Engineer: A glutamate projecting from a helix, with an arginine one turn before it and another glutamate one turn after, marks this site on a bacterial HicA family toxin from a type II toxin-antitoxin system. The binder is a nanobody.

Target sequence: MGDEYLLARMMRSKAGWGQADLERLYLSFGFDKREGGKHSVYVHPADPRQLRATVARHTSLPTGYVQTAIRLIRLLKEIQSESDP

Starting nanobody: EVQLLESGGGEVQPGGSLRLSCAASGFTFSSYFMSWYRQAPGKQREWVSTIGRLGDSIYAESVKGRFTISRDNAKNTLYLQMSSLRAEDTAVYYCARLRRGDIGLSDPDAYDVWGQGTLVTVKP

This is the structural model for those sequences.
């Protein structure tokens, strides 16, 4: 499963995270990284057009990037729980 | 019988606001992902926003920051608060229920129940 501990840490505090932290989080939940110009792009195969995020390549990010990741991952977990037999 | 019924459409000036409602009946509303779509004249139906069962939401890039999707599971109602409206937002707006177990949130074929739509007109 994904890195639930990292997710919980980010939910408790959204400040102080960088692109590398979000990459670790996204990849742990099954997102694929795509190369972008000035940004990294993360897409999930369950819905690559809508389960996607663009993250600036910085060591410290505005909290909105972290909030987006949390929302996407919670939606993904809801989708995956509906698919369970 | 399963039904979705949109309301709240109308004419508005650019920069204006509207709140759309979608009344759901005949199913357990709280158990489903719900979405708004829109269709402008001569165009294909376009995904606008999706809300999960617990209230997390995502938006098309063209409406992010201007539209807010919400749900009231006690009233079996889905909402779309639209603000900073532009001429390109003119369309018939539809609410739709995602088929259980489907994963294509932006794929209209993943939705098994649709409302009849409500017209939003933003004056030029």
């Amino acid at each position: 499963m994904g890195d639930e501990y990292l997710l919980a840490r980010m939910m408790r505090s959204k400040a102080g995270w960088g692109q590398a932290d979000l990459e670790r989080l996204y990849l742990s939940f099954g997102f694929d990284k795509r190369e972008g110009g000035k940004h990294s792009v993360y897409v999930h195969p369950a819905d690559p057009r809508q389960l996607r995020a663009t993250v600036a390549r910085h060591t410290s990010l505005p909290t909105g990037y972290v909030q987006t990741a949390i929302r996407l991952i919670r939606l993904l977990k809801e989708i995956q729980s509906e698919s369970d037999p | 019988e399963v039904q979705l019924l949109e309301s709240g459409g109308g004419e508005v000036q650019p920069g204006g606001s509207l709140r759309l409602s979608c009344a759901a009946s005949g199913f357990t509303f709280s158990s489903y992902f719900m979405s708004w779509y829109r269709q402008a004249p001569g165009k294909q139906r376009e995904w606008v926003s999706t809300i999960g069962r617990l209230g997390d939401s995502i938006y098309a890039e063209s409406v992010k920051g201007r539209f807010t999707i919400s749900r009231d599971n006690a009233k079996n109602t889905l909402y779309l608060q639209m603000s900073s409206l532009r001429a390109e937002d003119t369309a018939v707006y539809y609410c739709a229920r995602l088929r259980r177990g489907d994963i294509g949130l932006s794929d209209p074929d993943a939705y098994d129940v649709w409302g009849q739509g409500t017209l939003v007109t933003v004056k030029p």

How do they meet?

Analyst: Every structure and outcome here reflects a computed view of the interface, not a laboratory measurement. Numbering runs sequentially along each chain, without an antibody scheme. Your glutamate is target Glu78, on a helix that also carries Arg74, Leu75, Ile79 and Glu82. The binder meets this helix with Phe33 of CDR1 and with CDR2, while CDR3 reaches both the helix and a target loop running from Ala46 to Leu51.

Engineer: How does p.Arg53Tyr in CDR2 affect the thermodynamic favourability of binding?

Analyst: It is predicted to go down. Binder Arg53 forms salt bridges with target Glu78 and Glu82 and hydrogen bonds to the Glu78 backbone. The variant cannot be placed reliably, plausibly because tyrosine offers these acids no positive charge. The starting design remains the incumbent, our best so far.

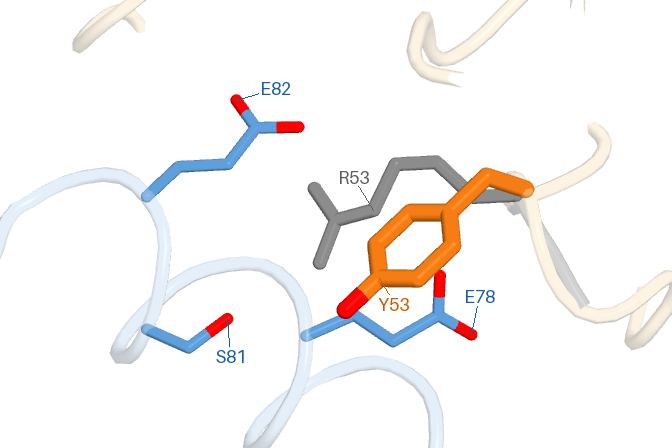
The p.Arg53Tyr variant is laid onto the earlier pose, with the old side chain gray, the new one orange, and target Glu78, Ser81 and Glu82 blue. In every panel, a dashed line is a polar contact in that particular model; the text counts only contacts that most of the models share.

Engineer: Assess whether combining p.Ser31Arg, p.Asp56Tyr and p.Gly101Arg, one in each CDR, is likely to gain or lose affinity.

Analyst: Likely to lose affinity. Binder Ser31 has no steady contact, but Asp56 forms a salt bridge with target Arg74, and the binder's Gly101 backbone hydrogen bonds to target Glu82. The new pose is uncertain. Losing the bridge or glycine's flexibility could matter, though the effects cannot be separated.

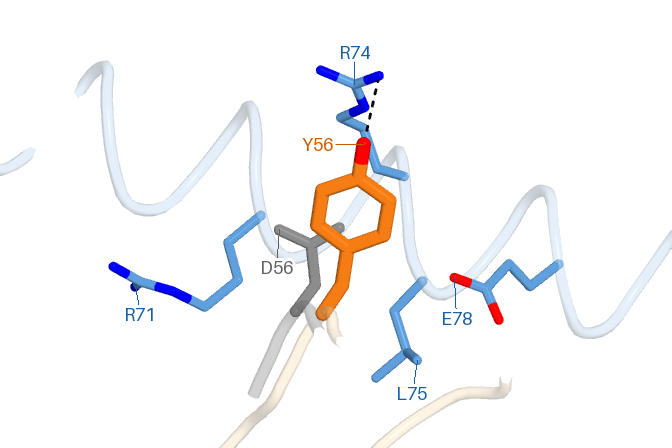
The p.Asp56Tyr replacement appears with target Arg71, Arg74, Leu75 and Glu78.

Engineer: I only have budget for variants that improve binding. Does p.Gly52Lys in CDR2 qualify?

Analyst: It doesn't; predicted binding goes down. Binder Gly52 just grazes target Leu75 and Glu78. No dependable arrangement emerges with lysine, which suggests too little room for a long side chain, even a positive one near an acid.

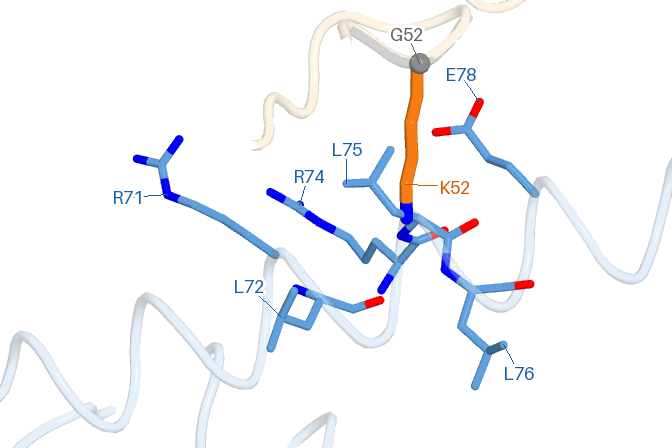
Laid onto the earlier pose, p.Gly52Lys is shown with target helix residues including Leu75 and Glu78.

Engineer: What does p.Leu54Ser in CDR2 do to the favourability of binding?

Analyst: It is essentially unaffected in the prediction, so the incumbent stays. Binder Leu54 rests against target Glu78, whereas serine hydrogen bonds to it. The polar contact may roughly repay the lost packing.

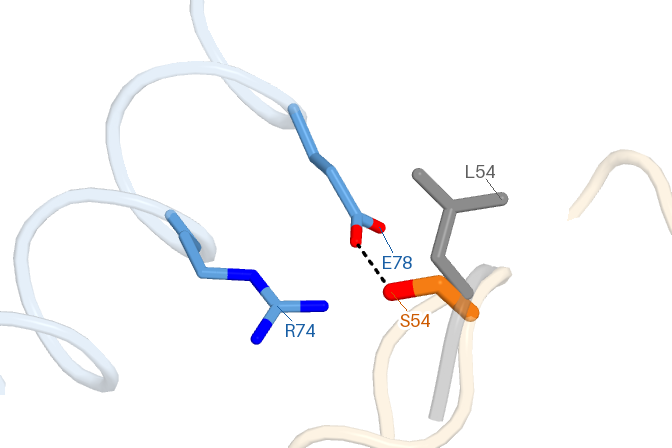
The p.Leu54Ser replacement is drawn beside target Arg74 and Glu78.

Engineer: Is p.Ile58Ser, also in CDR2, likely to gain or lose affinity?

Analyst: Likely to lose it. Binder Ile58 packs against target Gln50 and Leu75, and serine leaves the placement unresolved. A small polar side chain probably cannot cover the leucine as isoleucine does.

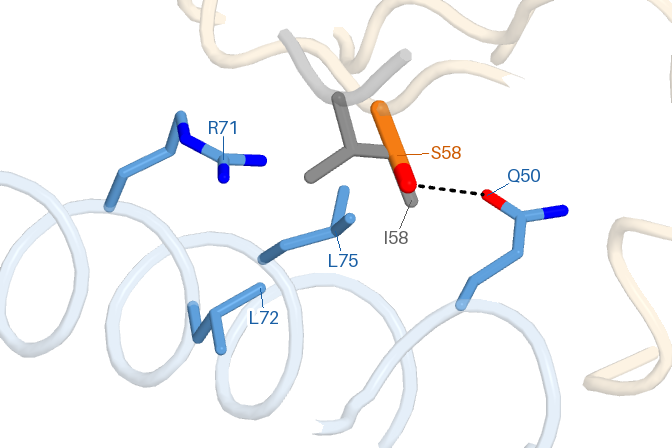
Target Gln50, Arg71, Leu72 and Leu75 accompany p.Ile58Ser.

Engineer: Does p.Asp56Tyr in CDR2, with p.Arg100Tyr and p.Ser106Leu in CDR3, qualify for my budget?

Analyst: It doesn't; modelled binding falls. In the incumbent, binder Asp56 and Arg100 form salt bridges with target Arg74 and Glu82 respectively, and binder Ser106 lies against target Gln50. The variant has no trustworthy pose. Removing complementary charges is a plausible cause, but no single replacement can take the blame.

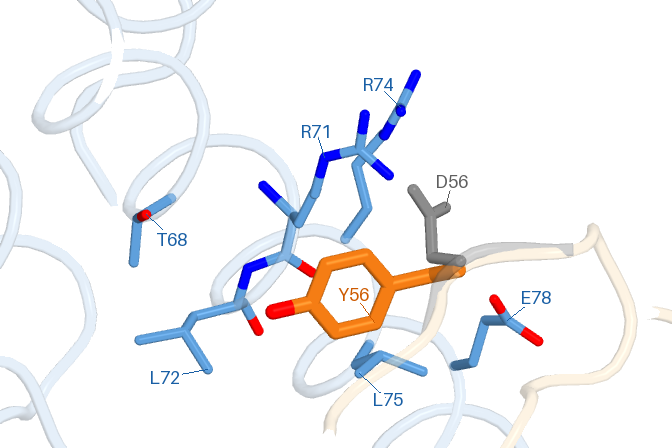
The p.Asp56Tyr replacement is overlaid on the earlier pose near target Arg71, Arg74, Leu75 and Glu78.

Engineer: How does favourability respond to p.Ser57Ala in CDR2 with p.Asp102Ser and p.Asp107Glu in CDR3?

Analyst: It is predicted to go up, and this variant becomes the incumbent. Before and after, binder position 57 only brushes target Arg71 and Leu75, as binder position 102 does target Ile79. Binder Asp107 lacks a steady partner, but Glu107 forms a salt bridge with target Arg49. Glutamate's extra methylene may supply the reach, although the gain belongs to the three replacements together.

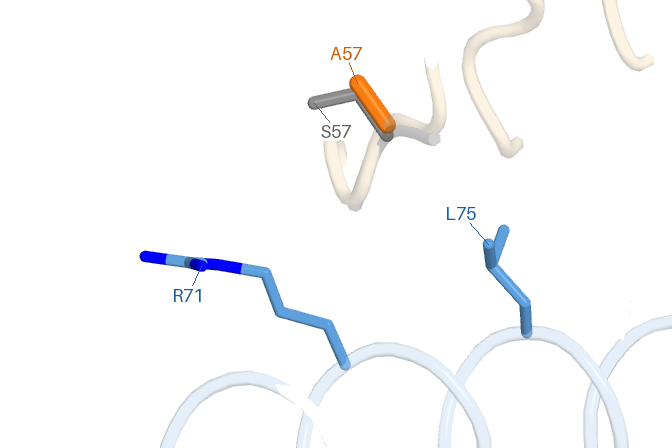
The p.Ser57Ala replacement is shown with target Arg71 and Leu75.

Engineer: Assess the affinity of p.Ile58Ser with the CDR3 replacements p.Ser106Tyr and p.Glu107Arg.

Analyst: Likely to lose a great deal against the new incumbent. Binder Ile58 and Ser106 both lean on target Gln50, and binder Glu107 pairs with target Arg49. The variant's contacts are unclear. Serine at 58 is already unfavourable alone, and tyrosine's bulk or an arginine facing another arginine may add to the cost.

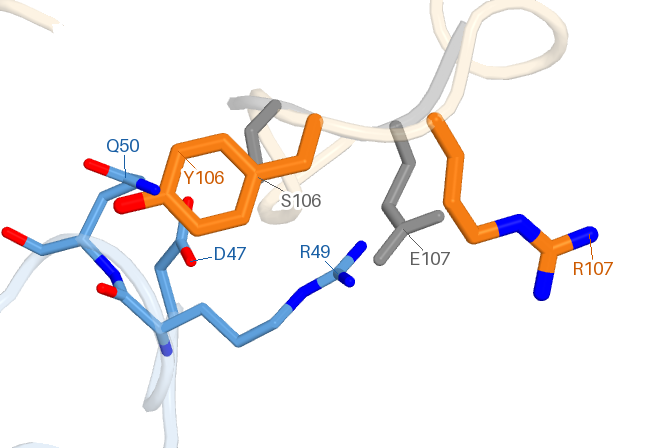
Laid onto the earlier pose, p.Ser106Tyr and p.Glu107Arg appear with target Asp47, Arg49 and Gln50.

Engineer: Does p.Leu54Val, with p.Arg100His and p.Leu105Val in CDR3, earn a place in the budget?

Analyst: It doesn't; predicted binding drops sharply. Binder Leu54 touches target Glu78, and binder Arg100 now packs against target Glu82. Binder Leu105 contacts target Asp47 and Ile79, its backbone hydrogen bonding to the aspartate. Shorter side chains might loosen this packing, but without a settled pose the cause stays open.

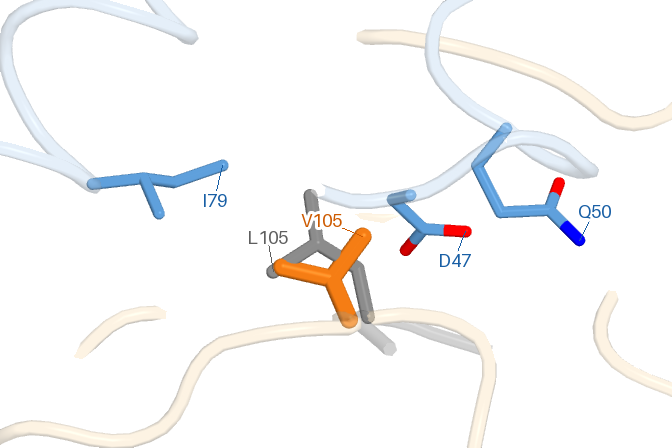
The p.Leu105Val replacement is drawn with target Asp47, Gln50 and Ile79.

Engineer: How is favourability affected by p.Gly52Arg and p.Arg53Tyr, plus p.Ile103Thr in CDR3?

Analyst: It goes down steeply in the prediction. The replacements remove the binder's compact Gly52 beside the helix, its Arg53 charge facing target Glu78 and Glu82, and its hydrophobic Ile103 against target Ala46. No convincing pose results. An arginine one position earlier apparently cannot rescue this combination.

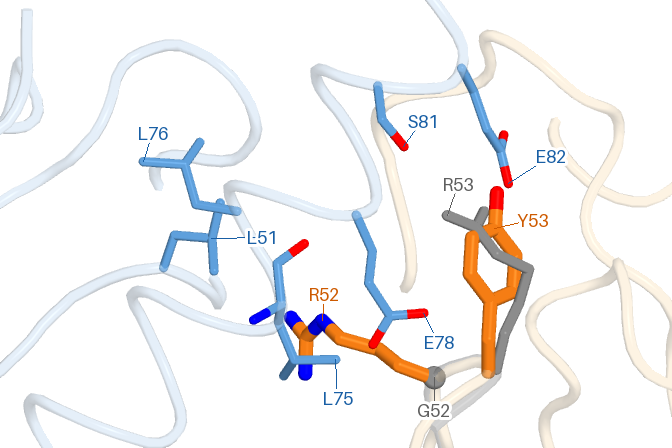
The p.Arg53Tyr and p.Gly52Arg replacements are overlaid on the earlier pose near target Leu75, Glu78, Ser81 and Glu82.

Engineer: Is p.Ile58Met likely to gain or lose affinity?

Analyst: Likely to lose it. The isoleucine's packing against target Gln50 and Leu75 gives way to an uncertain placement. Since both serine and methionine fall short, this binder position may need isoleucine's branched shape as well as its hydrophobicity.

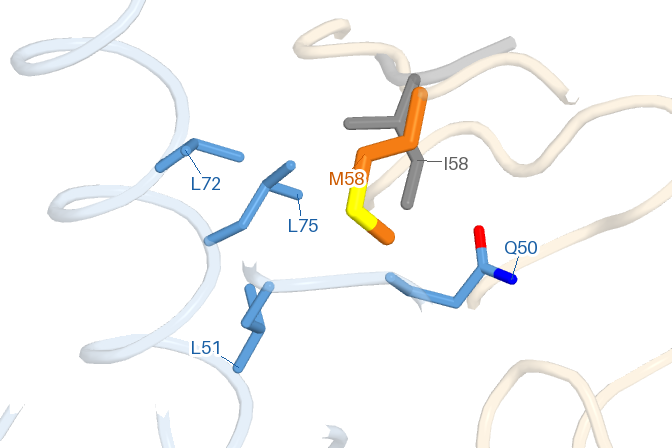
Target Gln50, Leu51, Leu72 and Leu75 are shown around p.Ile58Met.

Engineer: Does p.Leu54Phe qualify as an improvement?

Analyst: It doesn't; predicted binding is about flat. Phenylalanine rests on target Glu78 as leucine does. Elsewhere, binder Arg53 loses its hydrogen bond to that glutamate's backbone, and binder Leu105 stops packing against target Asp47, with no evident net cost. Leucine stays.

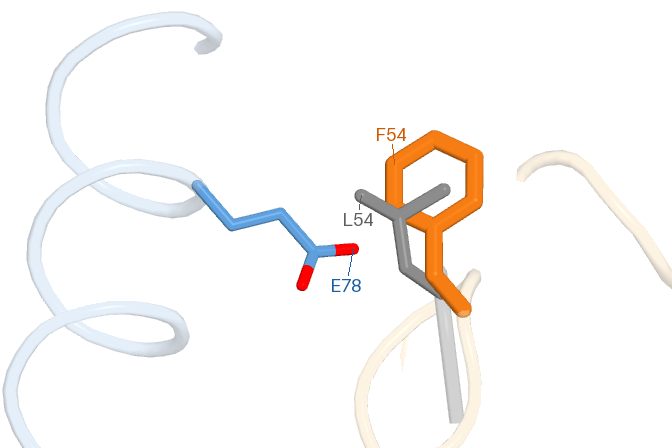
The p.Leu54Phe replacement appears beside target Glu78.

Engineer: What happens to the favourability of binding with p.Ser31Asn in CDR1?

Analyst: It is computed to go up, so the replacement joins the incumbent. Binder Ser31 has only a glancing contact with target Glu82, and asparagine has no consistent contact at all. The contacts do not explain this gain.

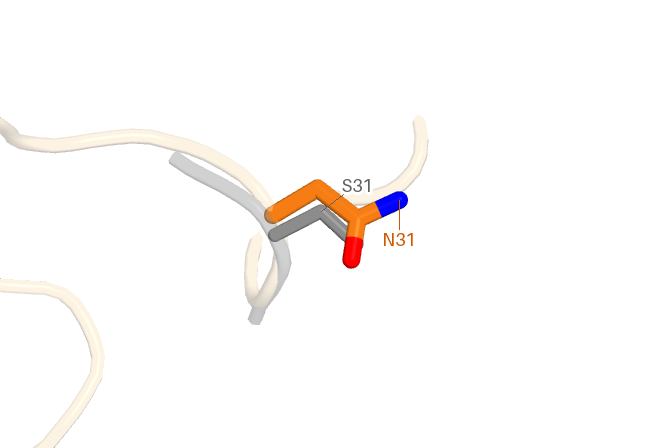
The p.Ser31Asn replacement is shown with no target residue near enough to draw.

Engineer: Assess p.Arg53Tyr on this incumbent: a gain or a loss of affinity?

Analyst: Likely a large loss. Binder Arg53 here hydrogen bonds to target Ser81 as well as bridging Glu78 and Glu82. Tyrosine leaves the pose in doubt, presumably because a neutral ring cannot reproduce that charged network.

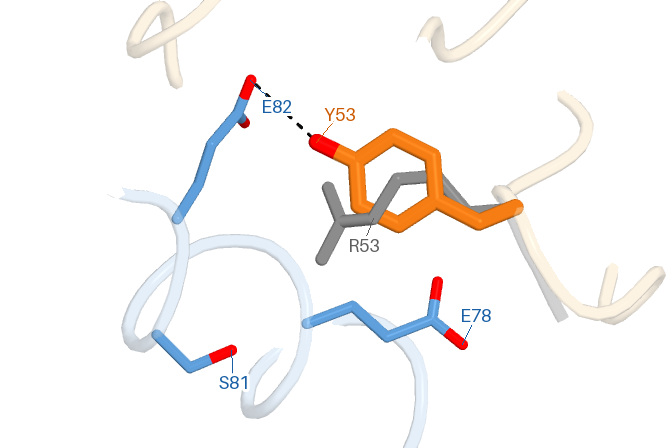
Target Glu78, Ser81 and Glu82 are drawn with p.Arg53Tyr.

Engineer: Does p.Arg100His alone qualify for the budget?

Analyst: It doesn't; binding is expected to weaken. Binder Arg100 lies against target Glu82, which histidine scarcely reaches. Being shorter and mostly neutral, histidine probably suits this acidic end of the helix less well.

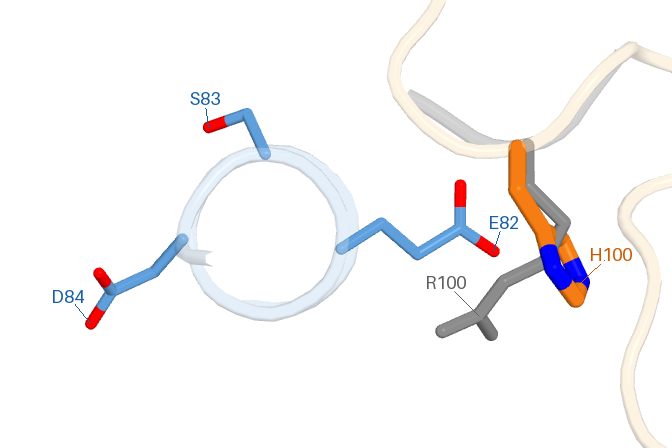
The p.Arg100His replacement appears with target Glu82, Ser83 and Asp84.

Engineer: How does p.Ile103Phe in CDR3 affect thermodynamic favourability?

Analyst: It is predicted to rise substantially, making this variant the incumbent. Binder Ile103 packs only against target Ala46, while phenylalanine also reaches Asp47, Leu51, Leu76 and Ile79. The ring appears to fill a largely hydrophobic recess between the target's loop and helix. The binder's Gly104 backbone also gains a hydrogen bond to target Asp47, and binder Glu107 adds packing against target Arg49.

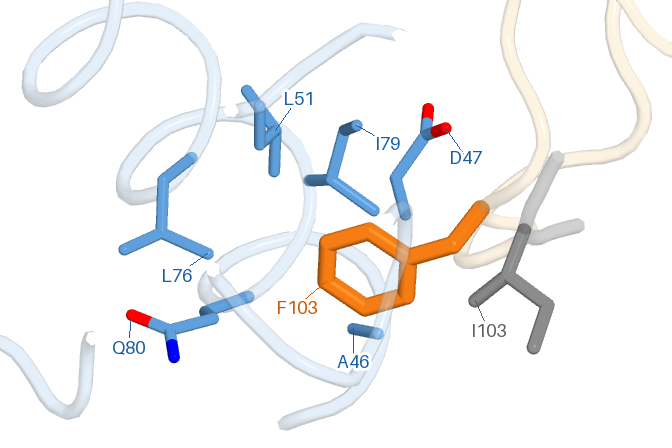
The p.Ile103Phe replacement is shown among target Ala46, Asp47, Leu51, Leu76, Ile79 and Gln80.

Engineer: With that phenylalanine in place, is p.Arg53Tyr likely to gain or lose affinity?

Analyst: Likely to lose a lot. Binder Tyr53 keeps a backbone hydrogen bond and packing with target Glu78, but the salt bridges and the bond to target Ser81 disappear. Binder Phe33 also loses its packing against target Glu82, and binder Leu54 and Gly101 lose backbone hydrogen bonds to target Glu78 and Glu82 respectively. The arginine seems to help seat its neighbours, and the incumbent keeps it.

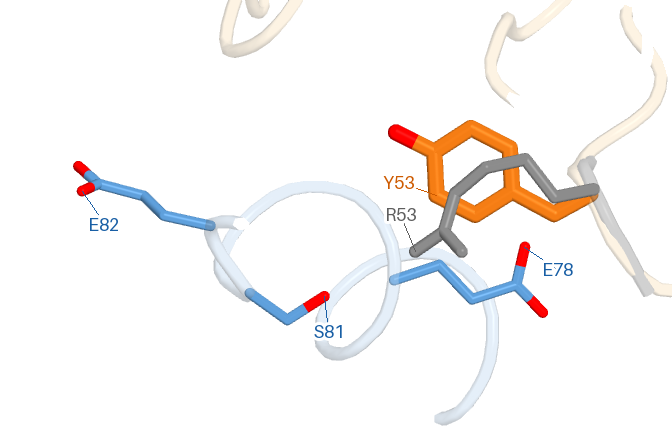
The p.Arg53Tyr replacement is drawn beside target Glu78, Ser81 and Glu82.

Engineer: Which design comes out best overall?

Analyst: The one carrying p.Ser31Asn, p.Ser57Ala, p.Asp102Ser, p.Ile103Phe and p.Asp107Glu. Its interface is modelled with confidence, and its predicted binding is far better than the starting design's.

Final sequence: EVQLLESGGGEVQPGGSLRLSCAASGFTFSNYFMSWYRQAPGKQREWVSTIGRLGDAIYAESVKGRFTISRDNAKNTLYLQMSSLRAEDTAVYYCARLRRGSFGLSEPDAYDVWGQGTLVTVKP

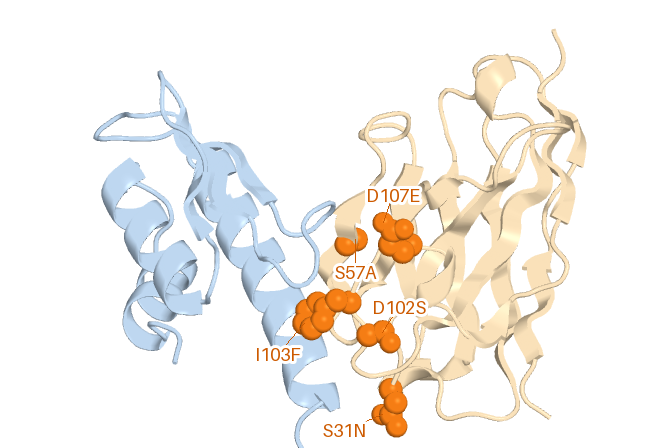
The whole final complex shows the target in pale blue, the binder in pale orange, and side chains that differ from the start as orange spheres.

Engineer: What does this target want from a binder?

Analyst: The predictions favour arginine at binder position 53, facing target Glu78 and Glu82, and phenylalanine at binder position 103, between the target's loop and helix. They also prefer the binder's branched Ile58 beside target Gln50 and its long, positive Arg100 beside target Glu82. Acids at binder positions 56 and 107 complement target Arg74 and Arg49, though neither is tested alone. Binder Phe33 on the helix and framework Trp47 on target Gln50 supply packing but are never varied, and the CDR3 backbone hydrogen bonds to target Asp47 and Glu82.

Elsewhere in the binder, position 54 tolerates serine or phenylalanine, and asparagine is favoured at 31 for no clear reason. The predictions argue against tyrosine at 53, a long side chain in place of Gly52, serine or methionine at 58, and histidine at 100.